# Nanobody side chains at the surface of a P-II nitrogen regulator

The target was a P-II family nitrogen regulator from Methylococcus.

Target sequence: MKLVTAIISSHKLDEAREALLDIGATGLTVSRILGDGFERHGPRTDDCLLKLEILAAERLADTVVASIIGILGTEAADDARILVFEPEQAVRIRTLEIGDEAIG

Starting nanobody, numbered sequentially rather than by an antibody scheme: QVQLQESGGGLVQAGGSLRLSCAASGSIFNIYLLGWYRQAPGKLRELVAAIRSDGDAFYADSVKGRFTISRDNAKNTVYLQMNSLKAEDTAVYYCNALQRVRGFLEDYWGQGTQVTVSS

Modelled complex:
Amino acid sequence: MKLVTAIISSHKLDEAREALLDIGATGLTVSRILGDGFERHGPRTDDCLLKLEILAAERLADTVVASIIGILGTEAADDARILVFEPEQAVRIRTLEIGDEAIG
Amino acid sequence: QVQLQESGGGLVQAGGSLRLSCAASGSIFNIYLLGWYRQAPGKLRELVAAIRSDGDAFYADSVKGRFTISRDNAKNTVYLQMNSLKAEDTAVYYCNALQRVRGFLEDYWGQGTQVTVSS
């Protein structure tokens, strides 16, 4: 299982969702990003930066990266970074919280 | 550095077939994913198919069942067999390689080959 992260301009979000769905990726989380130092003094535009986080099965992770590379294209090449993490653990949380019992 | 050379594009009638080829050369170590993308006018570049070094292949739903990606590791060449072509498949097709370099992924692109499907 891999966590794939990317930063995109907000105007690309709809096409990114469509592209990721087209390759079978379903674990997409989107967050708005505030830039350090730049957010203190400059006006913000409606076209802000979004952080995409895609939790994907191991076999799909490379395809998710490939799909994002296509979406980013040359328009964001200098600032675009895709990070791939391997979570140590993933826990699915139901409506009721499930605690751990461990005696070390 | 990885250099990619595409071939096989052209004009074809709907329902027809084409086979695209992409030969990779240069510093081709640690290339773990080869893929085909397409860009139609007014659209972003979308992934069509990708194949890992072990032969595991992925397809966009829009082409699944019609397109087949394959690779020849001895020739460092990737192929896209396109069958049952439709007008919506008209696009510039790009070959792409992902190479792992010092803990980062580097992406390399071919110059593209035009595929035009006439109705």
């Amino acid at each position: 299982m891999k966590l794939v992260t990317a930063i995109i301009s907000s105007h690309k979000l709809d096409e990114a969702r469509e592209a990721l769905l087209d390759i079978g990726a379903t674990g997409l989380t989107v967050s708005r990003i505030l830039g350090d130092g730049f957010e203190r003094h400059g006006p913000r535009t409606d076209d802000c930066l979004l952080k995409l986080e895609i939790l994907a099965a191991e076999r799909l992770a490379d395809t998710v990266v490939a799909s994002i590379i296509g979406i980013l294209g040359t328009e964001a090449a200098d600032d675009a970074r895709i990070l791939v993490f391997e979570p140590e653990q993933a826990v699915r949380i139901r409506t009721l919280e499930i605690g751990d019992e461990a005696i070390g | 550095q990885v250099q990619l050379q595409e071939s096989g594009g052209g004009l074809v009638q709907a329902g027809g077939s084409l086979r695209l080829s992409c030969a990779a050369s240069g510093s081709i170590f640690n290339i773990y994913l080869l893929g085909w993308y397409r860009q139609a006018p007014g659209k972003l570049r979308e992934l069509v198919a990708a194949i890992r070094s072990d032969g595991d292949a992925f397809y966009a739903d829009s082409v699944k069942g019609r397109f087949t990606i394959s690779r020849d590791n001895a020739k460092n060449t990737v192929y896209l067999q396109m069958n049952s072509l439709k007008a919506e498949d008209t696009a510039v097709y790009y070959c792409n390689a992902l190479q792992r370099v010092r803990g980062f992924l580097e992406d390399y692109w071919g110059q593209g080959t035009q595929v035009t499907v006439s109705s």

All structures and changes in binding described here came from computation, not measurement.

## CDR1 and CDR2 facing the target's helices

Applied to the starting design, which served as the first reference, Y32R+L33K was predicted to disfavor binding. In the binder's CDR1, Y32 had rested against the target's D62, while L33 had grazed D62 and A66. Two positive side chains might seem good partners for an aspartate, but the variant could not be placed reliably on the target. Burying charges may have cost more than their attraction repaid, although the pair did not reveal which replacement was responsible.

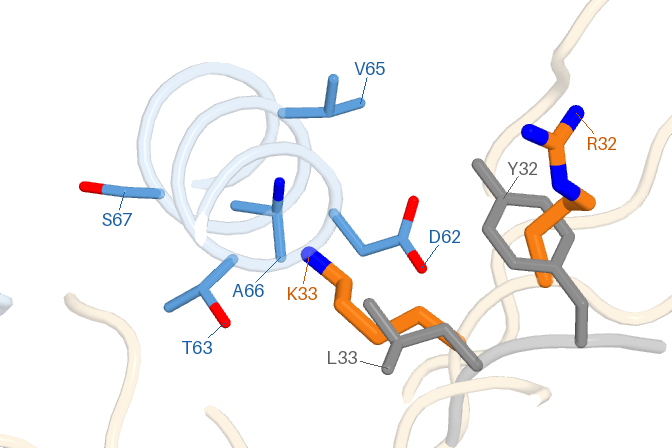
Y32R+L33K laid onto the earlier design's pose, with old side chains in gray, new ones in orange, and target residues D62, T63, V65, A66 and S67 in blue. Only one of the repeated predictions is pictured each time, with dashes for its possible hydrogen bonds; the text counts only contacts that most of the models share.

Y32W+F58L left the binder's modelled hold on the target looser than that of the reference. The first replacement enlarged the ring lying against the target's D62. The second, in CDR2, exchanged the ring lying against the target's T63 for a smaller, branched side chain. No dependable binding arrangement emerged, so a poor fit at either site remained possible.

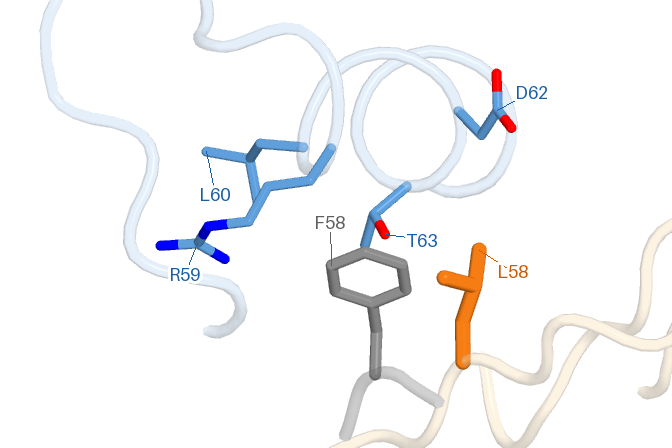
F58L with target residues R59, L60, D62 and T63.

D56L weakened predicted binding to the target. The binder's D56, in CDR2, had made no lasting target contact, and the leucine variant had no well-defined position on the target. The contacts therefore did not explain the loss.

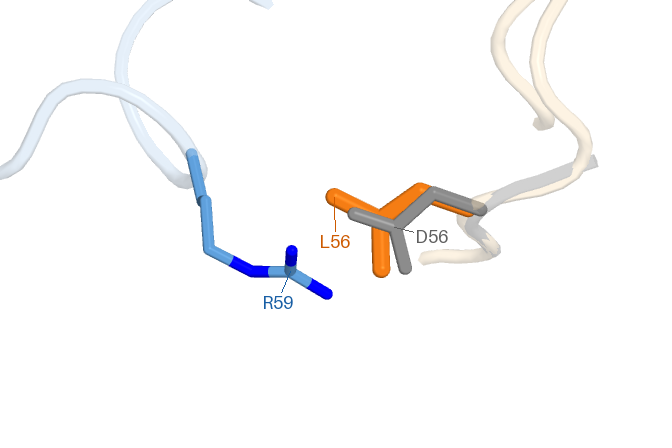
D56L laid onto the earlier design's pose, with the target's R59.

The Y32I variant's affinity was estimated to be close to that of the reference. Isoleucine only brushed the target's D62, where tyrosine had packed, and the binder's L98 and W109 lost their packing against the target's I69. An aromatic ring at binder position 32 thus appeared dispensable, but removing it brought no advantage, and the starting design remained the reference.

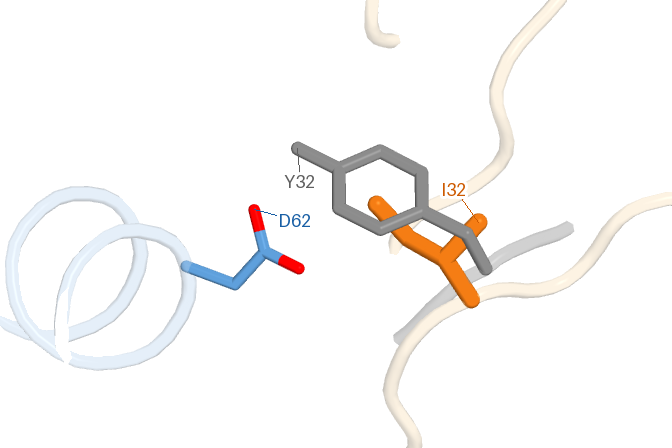
Y32I with the target's D62.

## CDR2 near the target's R59 and T63

F58N+N96F was predicted to disfavor binding relative to the reference. A small, neutral amide replaced the binder ring that had packed on the target's T63, and a bulky ring entered the base of CDR3, where N96 had no persistent target contact. The resulting complex was too uncertain to interpret, and the loss could not be assigned to either replacement.

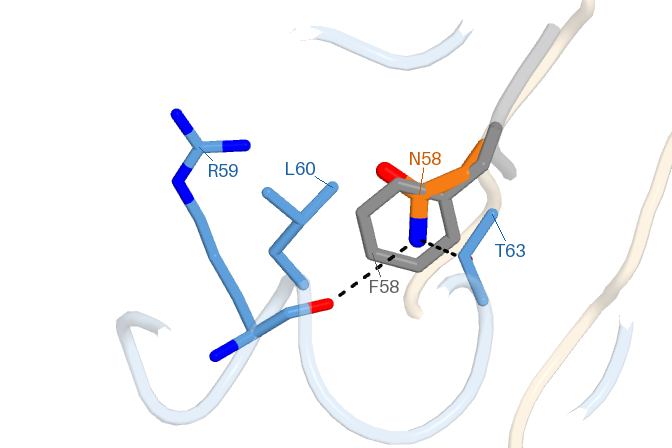
F58N with target residues R59, L60 and T63.

With D56H, the binder's computed grip was looser than in the reference. Histidine, like leucine before it, gave no trustworthy complex, even though the original aspartate had no steady partner on the target. Both replacements removed a negative charge and added bulk. The binder's D56 may have helped shape its loop or offered a longer-range attraction to the target's R59, but the contacts established neither explanation.

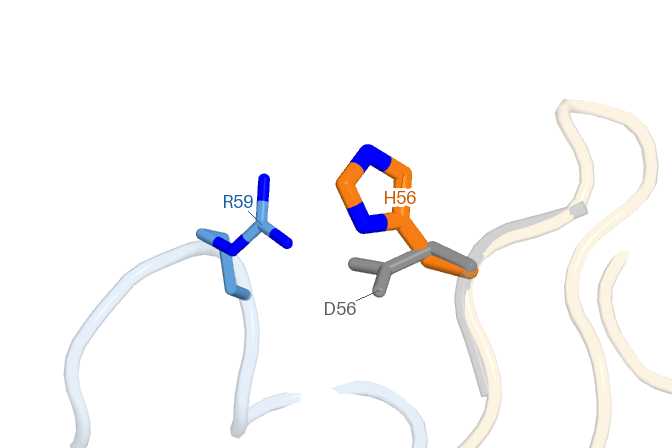
D56H laid onto the earlier design's pose, with the target's R59.

F58D strengthened predicted binding to the target. Phenylalanine had simply packed against the target's T63. Aspartate kept that packing, hydrogen-bonded to T63 and formed a salt bridge with the target's R59. The binder's R52 also gained a hydrogen bond to the backbone of R59. A short carboxylate probably suited this site because it could engage both a hydroxyl and a positive charge, neither of which a phenyl ring can satisfy as well. This variant became the reference.

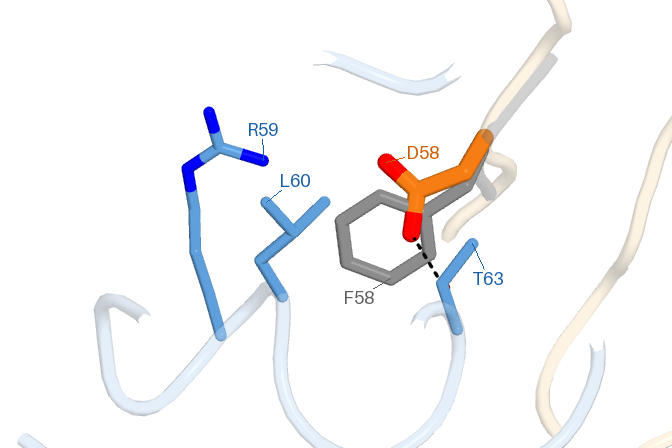
F58D with target residues R59, L60 and T63.

## The CDR3 loop

The affinity of the G103S variant was estimated to be about that of the new reference. Neither glycine nor serine at this CDR3 position touched the target consistently. Elsewhere, a salt bridge present in the reference, between the binder's R52 and the target's D62, disappeared without an evident penalty. The replacement was not carried forward.

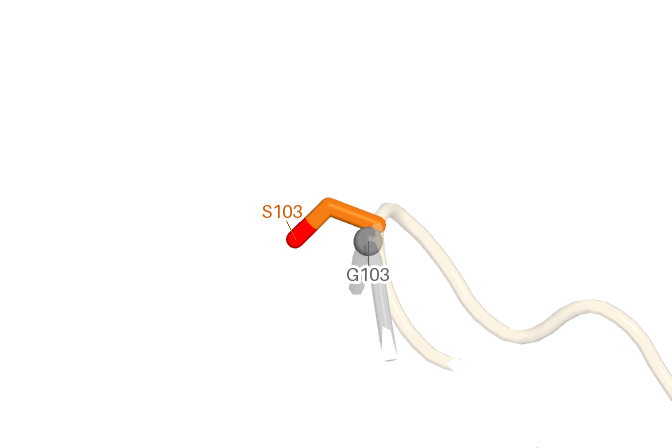
G103S, with no target residue close enough to be drawn.

## The surface around the target's D62

Applied to the reference, L33E strongly disfavored binding in the prediction. The binder's L33 had by now been packing against the target's D62, and with glutamate there the model found no convincing way to seat the binder. Repulsion between carboxylates could have contributed. The more general inference, which also fitted the earlier variant containing lysine, was that this position was too enclosed to suit a charged group.

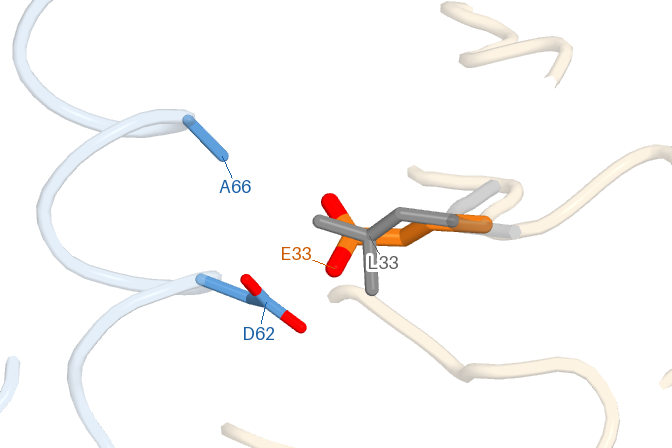
L33E laid onto the earlier design's pose, with target residues D62 and A66.

Y32H+D58P left the predicted hold on the target far looser than that of the reference. Histidine changed the binder ring beside the target's D62, while proline removed the carboxylate that had engaged the target's R59 and T63. Proline also restricts the backbone and lacks an amide hydrogen. The binder's placement became unreliable. Losing D58 was a plausible cause, but a contribution from Y32H could not be excluded.

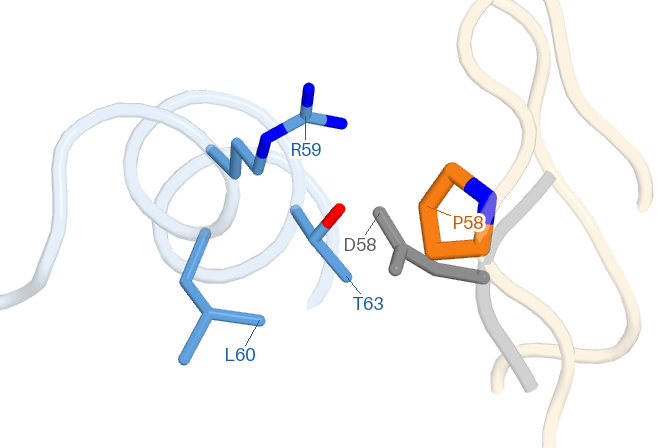
D58P with target residues R59, L60 and T63.

R52Y greatly weakened computed binding. In the reference, this CDR2 arginine had hydrogen-bonded to the backbone of the target's R59 and formed a salt bridge with the target's D62. The tyrosine variant yielded no credible complex. A rigid, uncharged ring was presumably a poor substitute for a long, flexible side chain tipped with hydrogen-bond donors.

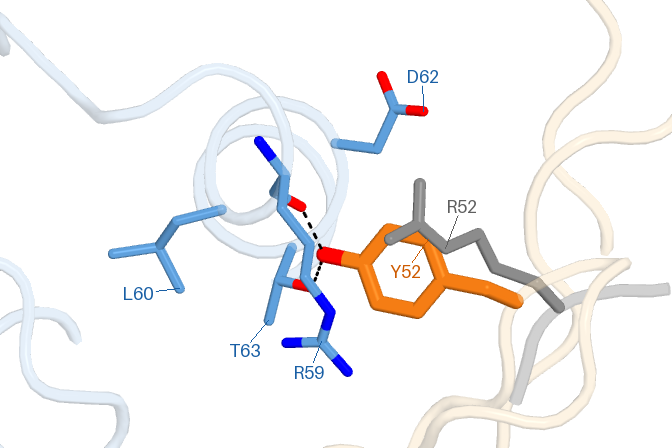
R52Y with target residues R59, L60, D62 and T63.

The R52Q+G55D variant's affinity was estimated to be lower than that of the reference. Glutamine preserved the hydrogen bond to the backbone of the target's R59 but could not form the salt bridge to D62, which instead paired with the binder's R100. Binder position 55 had no steady target contact as either glycine or aspartate. Glutamine may have filled only part of arginine's role, or the loss of glycine may have strained CDR2. The salt bridge alone was a doubtful explanation, since G103S had lost it at no apparent cost.

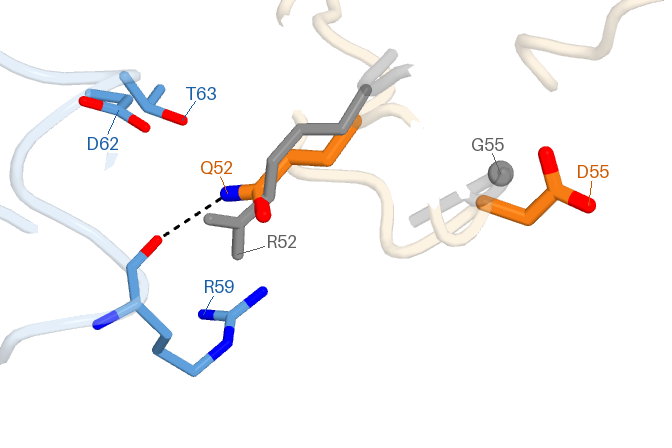
R52Q+G55D with target residues R59, D62 and T63.

L33R was predicted to disfavor binding heavily compared with the reference. Although arginine offered a charge complementary to the target's D62, against which leucine had packed, the binding geometry could no longer be resolved. Single replacements of opposite charge had now both been very costly at binder position 33. This suggested that the site called for a compact, nonpolar side chain, despite the acid next to it.

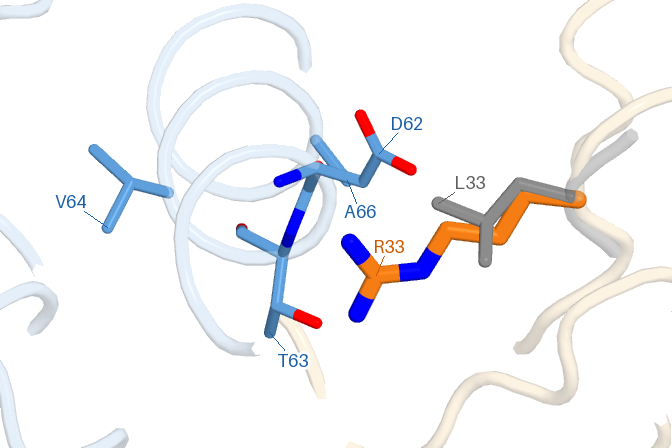
L33R laid onto the earlier design's pose, with target residues D62, T63, V64 and A66.

## The end of CDR2 and the CDR3 loop

D58S loosened the modelled hold on the target relative to the reference. Serine still packed against and hydrogen-bonded to the target's T63, but the salt bridge to the target's R59 was gone. The binder also lost the hydrogen bond from R52 to the backbone of R59, and a backbone hydrogen bond between its L44 and the target's E15. Being small and polar was apparently not enough at binder position 58, and the negative charge seemed to matter.

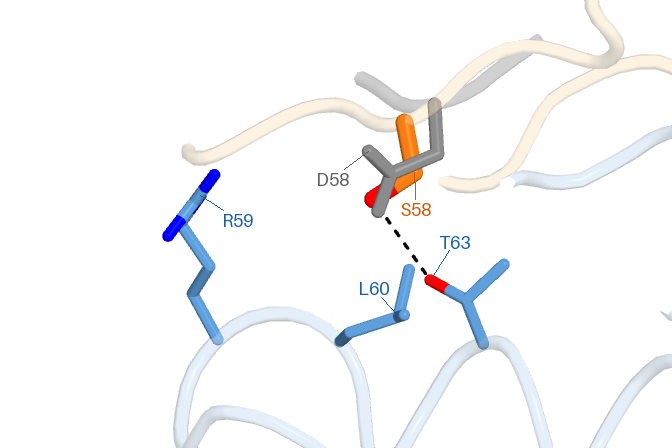
D58S with target residues R59, L60 and T63.

Y59L+D107A strengthened predicted binding. At the end of the binder's CDR2, Y59 had lightly touched the target's D22 and I23, and leucine retained only a slight contact with D22. In CDR3, D107 had packed against the target's I69, which alanine merely skimmed. Elsewhere, the binder's L44 gained packing on the target's I71, while the binder's R52 gained a hydrogen bond to T63 and lost its salt bridge to D62. Removing a charge from beside nonpolar I69 may have helped, as may a small shift in how the binder sat, but neither replacement was tested alone. Both were carried into the new reference.

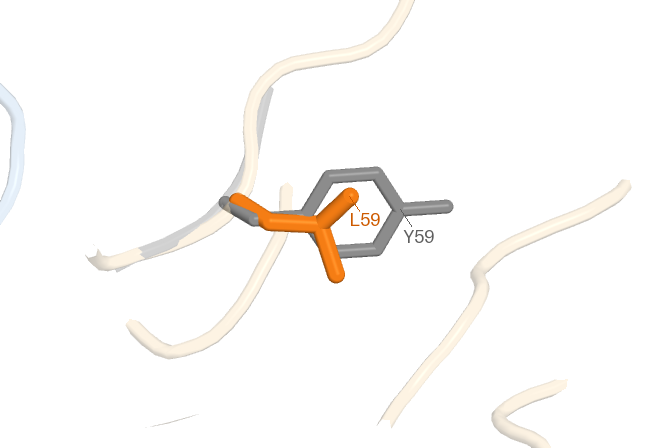
Y59L, with no target residue close enough to be drawn.

The F104R variant's estimated affinity was similar to that of this reference. Neither side chain at this CDR3 position made a stable target contact, which probably explained why so large a chemical change mattered so little. It was not retained.

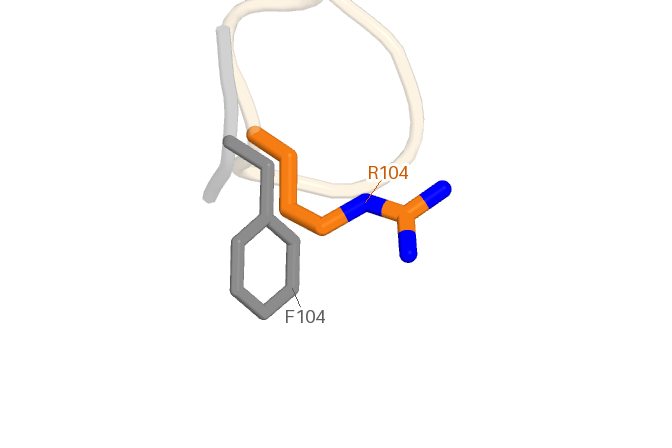
F104R, with no target residue close enough to be drawn.

## The interface as a whole

The best design overall carried F58D+Y59L+D107A. Its predicted binding was far better than that of the starting nanobody, although its modelled interface was only moderately certain.

Final sequence: QVQLQESGGGLVQAGGSLRLSCAASGSIFNIYLLGWYRQAPGKLRELVAAIRSDGDADLADSVKGRFTISRDNAKNTVYLQMNSLKAEDTAVYYCNALQRVRGFLEAYWGQGTQVTVSS

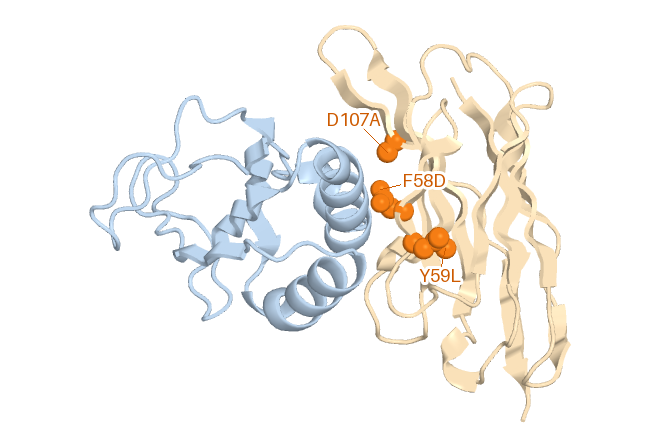
The whole final complex, with the target in pale blue, the binder in pale orange, and side chains that differ from the start as orange spheres.

Much of this interface came from the binder's framework. Its Y37 hydrogen-bonded to the backbone of the target's A66, and Y37, R45 and L47 together covered the target's A66, S67 and G70. The binder's L44 lay against the target's K12, E15 and I71, while its D61 and S62 hydrogen-bonded to the target's D22, despite the nearby negative charges of binder residues E46 and D61. In CDR3, L98 packed on the target's A66 and I69. None of these binder positions was varied, so their importance rested on contacts alone.

Among the binder positions tested, the predictions favored aspartate at 58 to engage the target's R59 and T63, arginine at 52 to donate hydrogen bonds to the same patch, and nonpolar leucine at 33 beside the target's D62. They also favored keeping aspartate at 56 and, as a pair, leucine at 59 with alanine at 107. Position 32 accepted tyrosine or isoleucine, and the replacements at 103 and 104 made little difference. The changes to avoid, according to the predictions, were a charge of either sign at 33, tyrosine at 52, leucine or histidine at 56, and loss of the carboxylate at 58.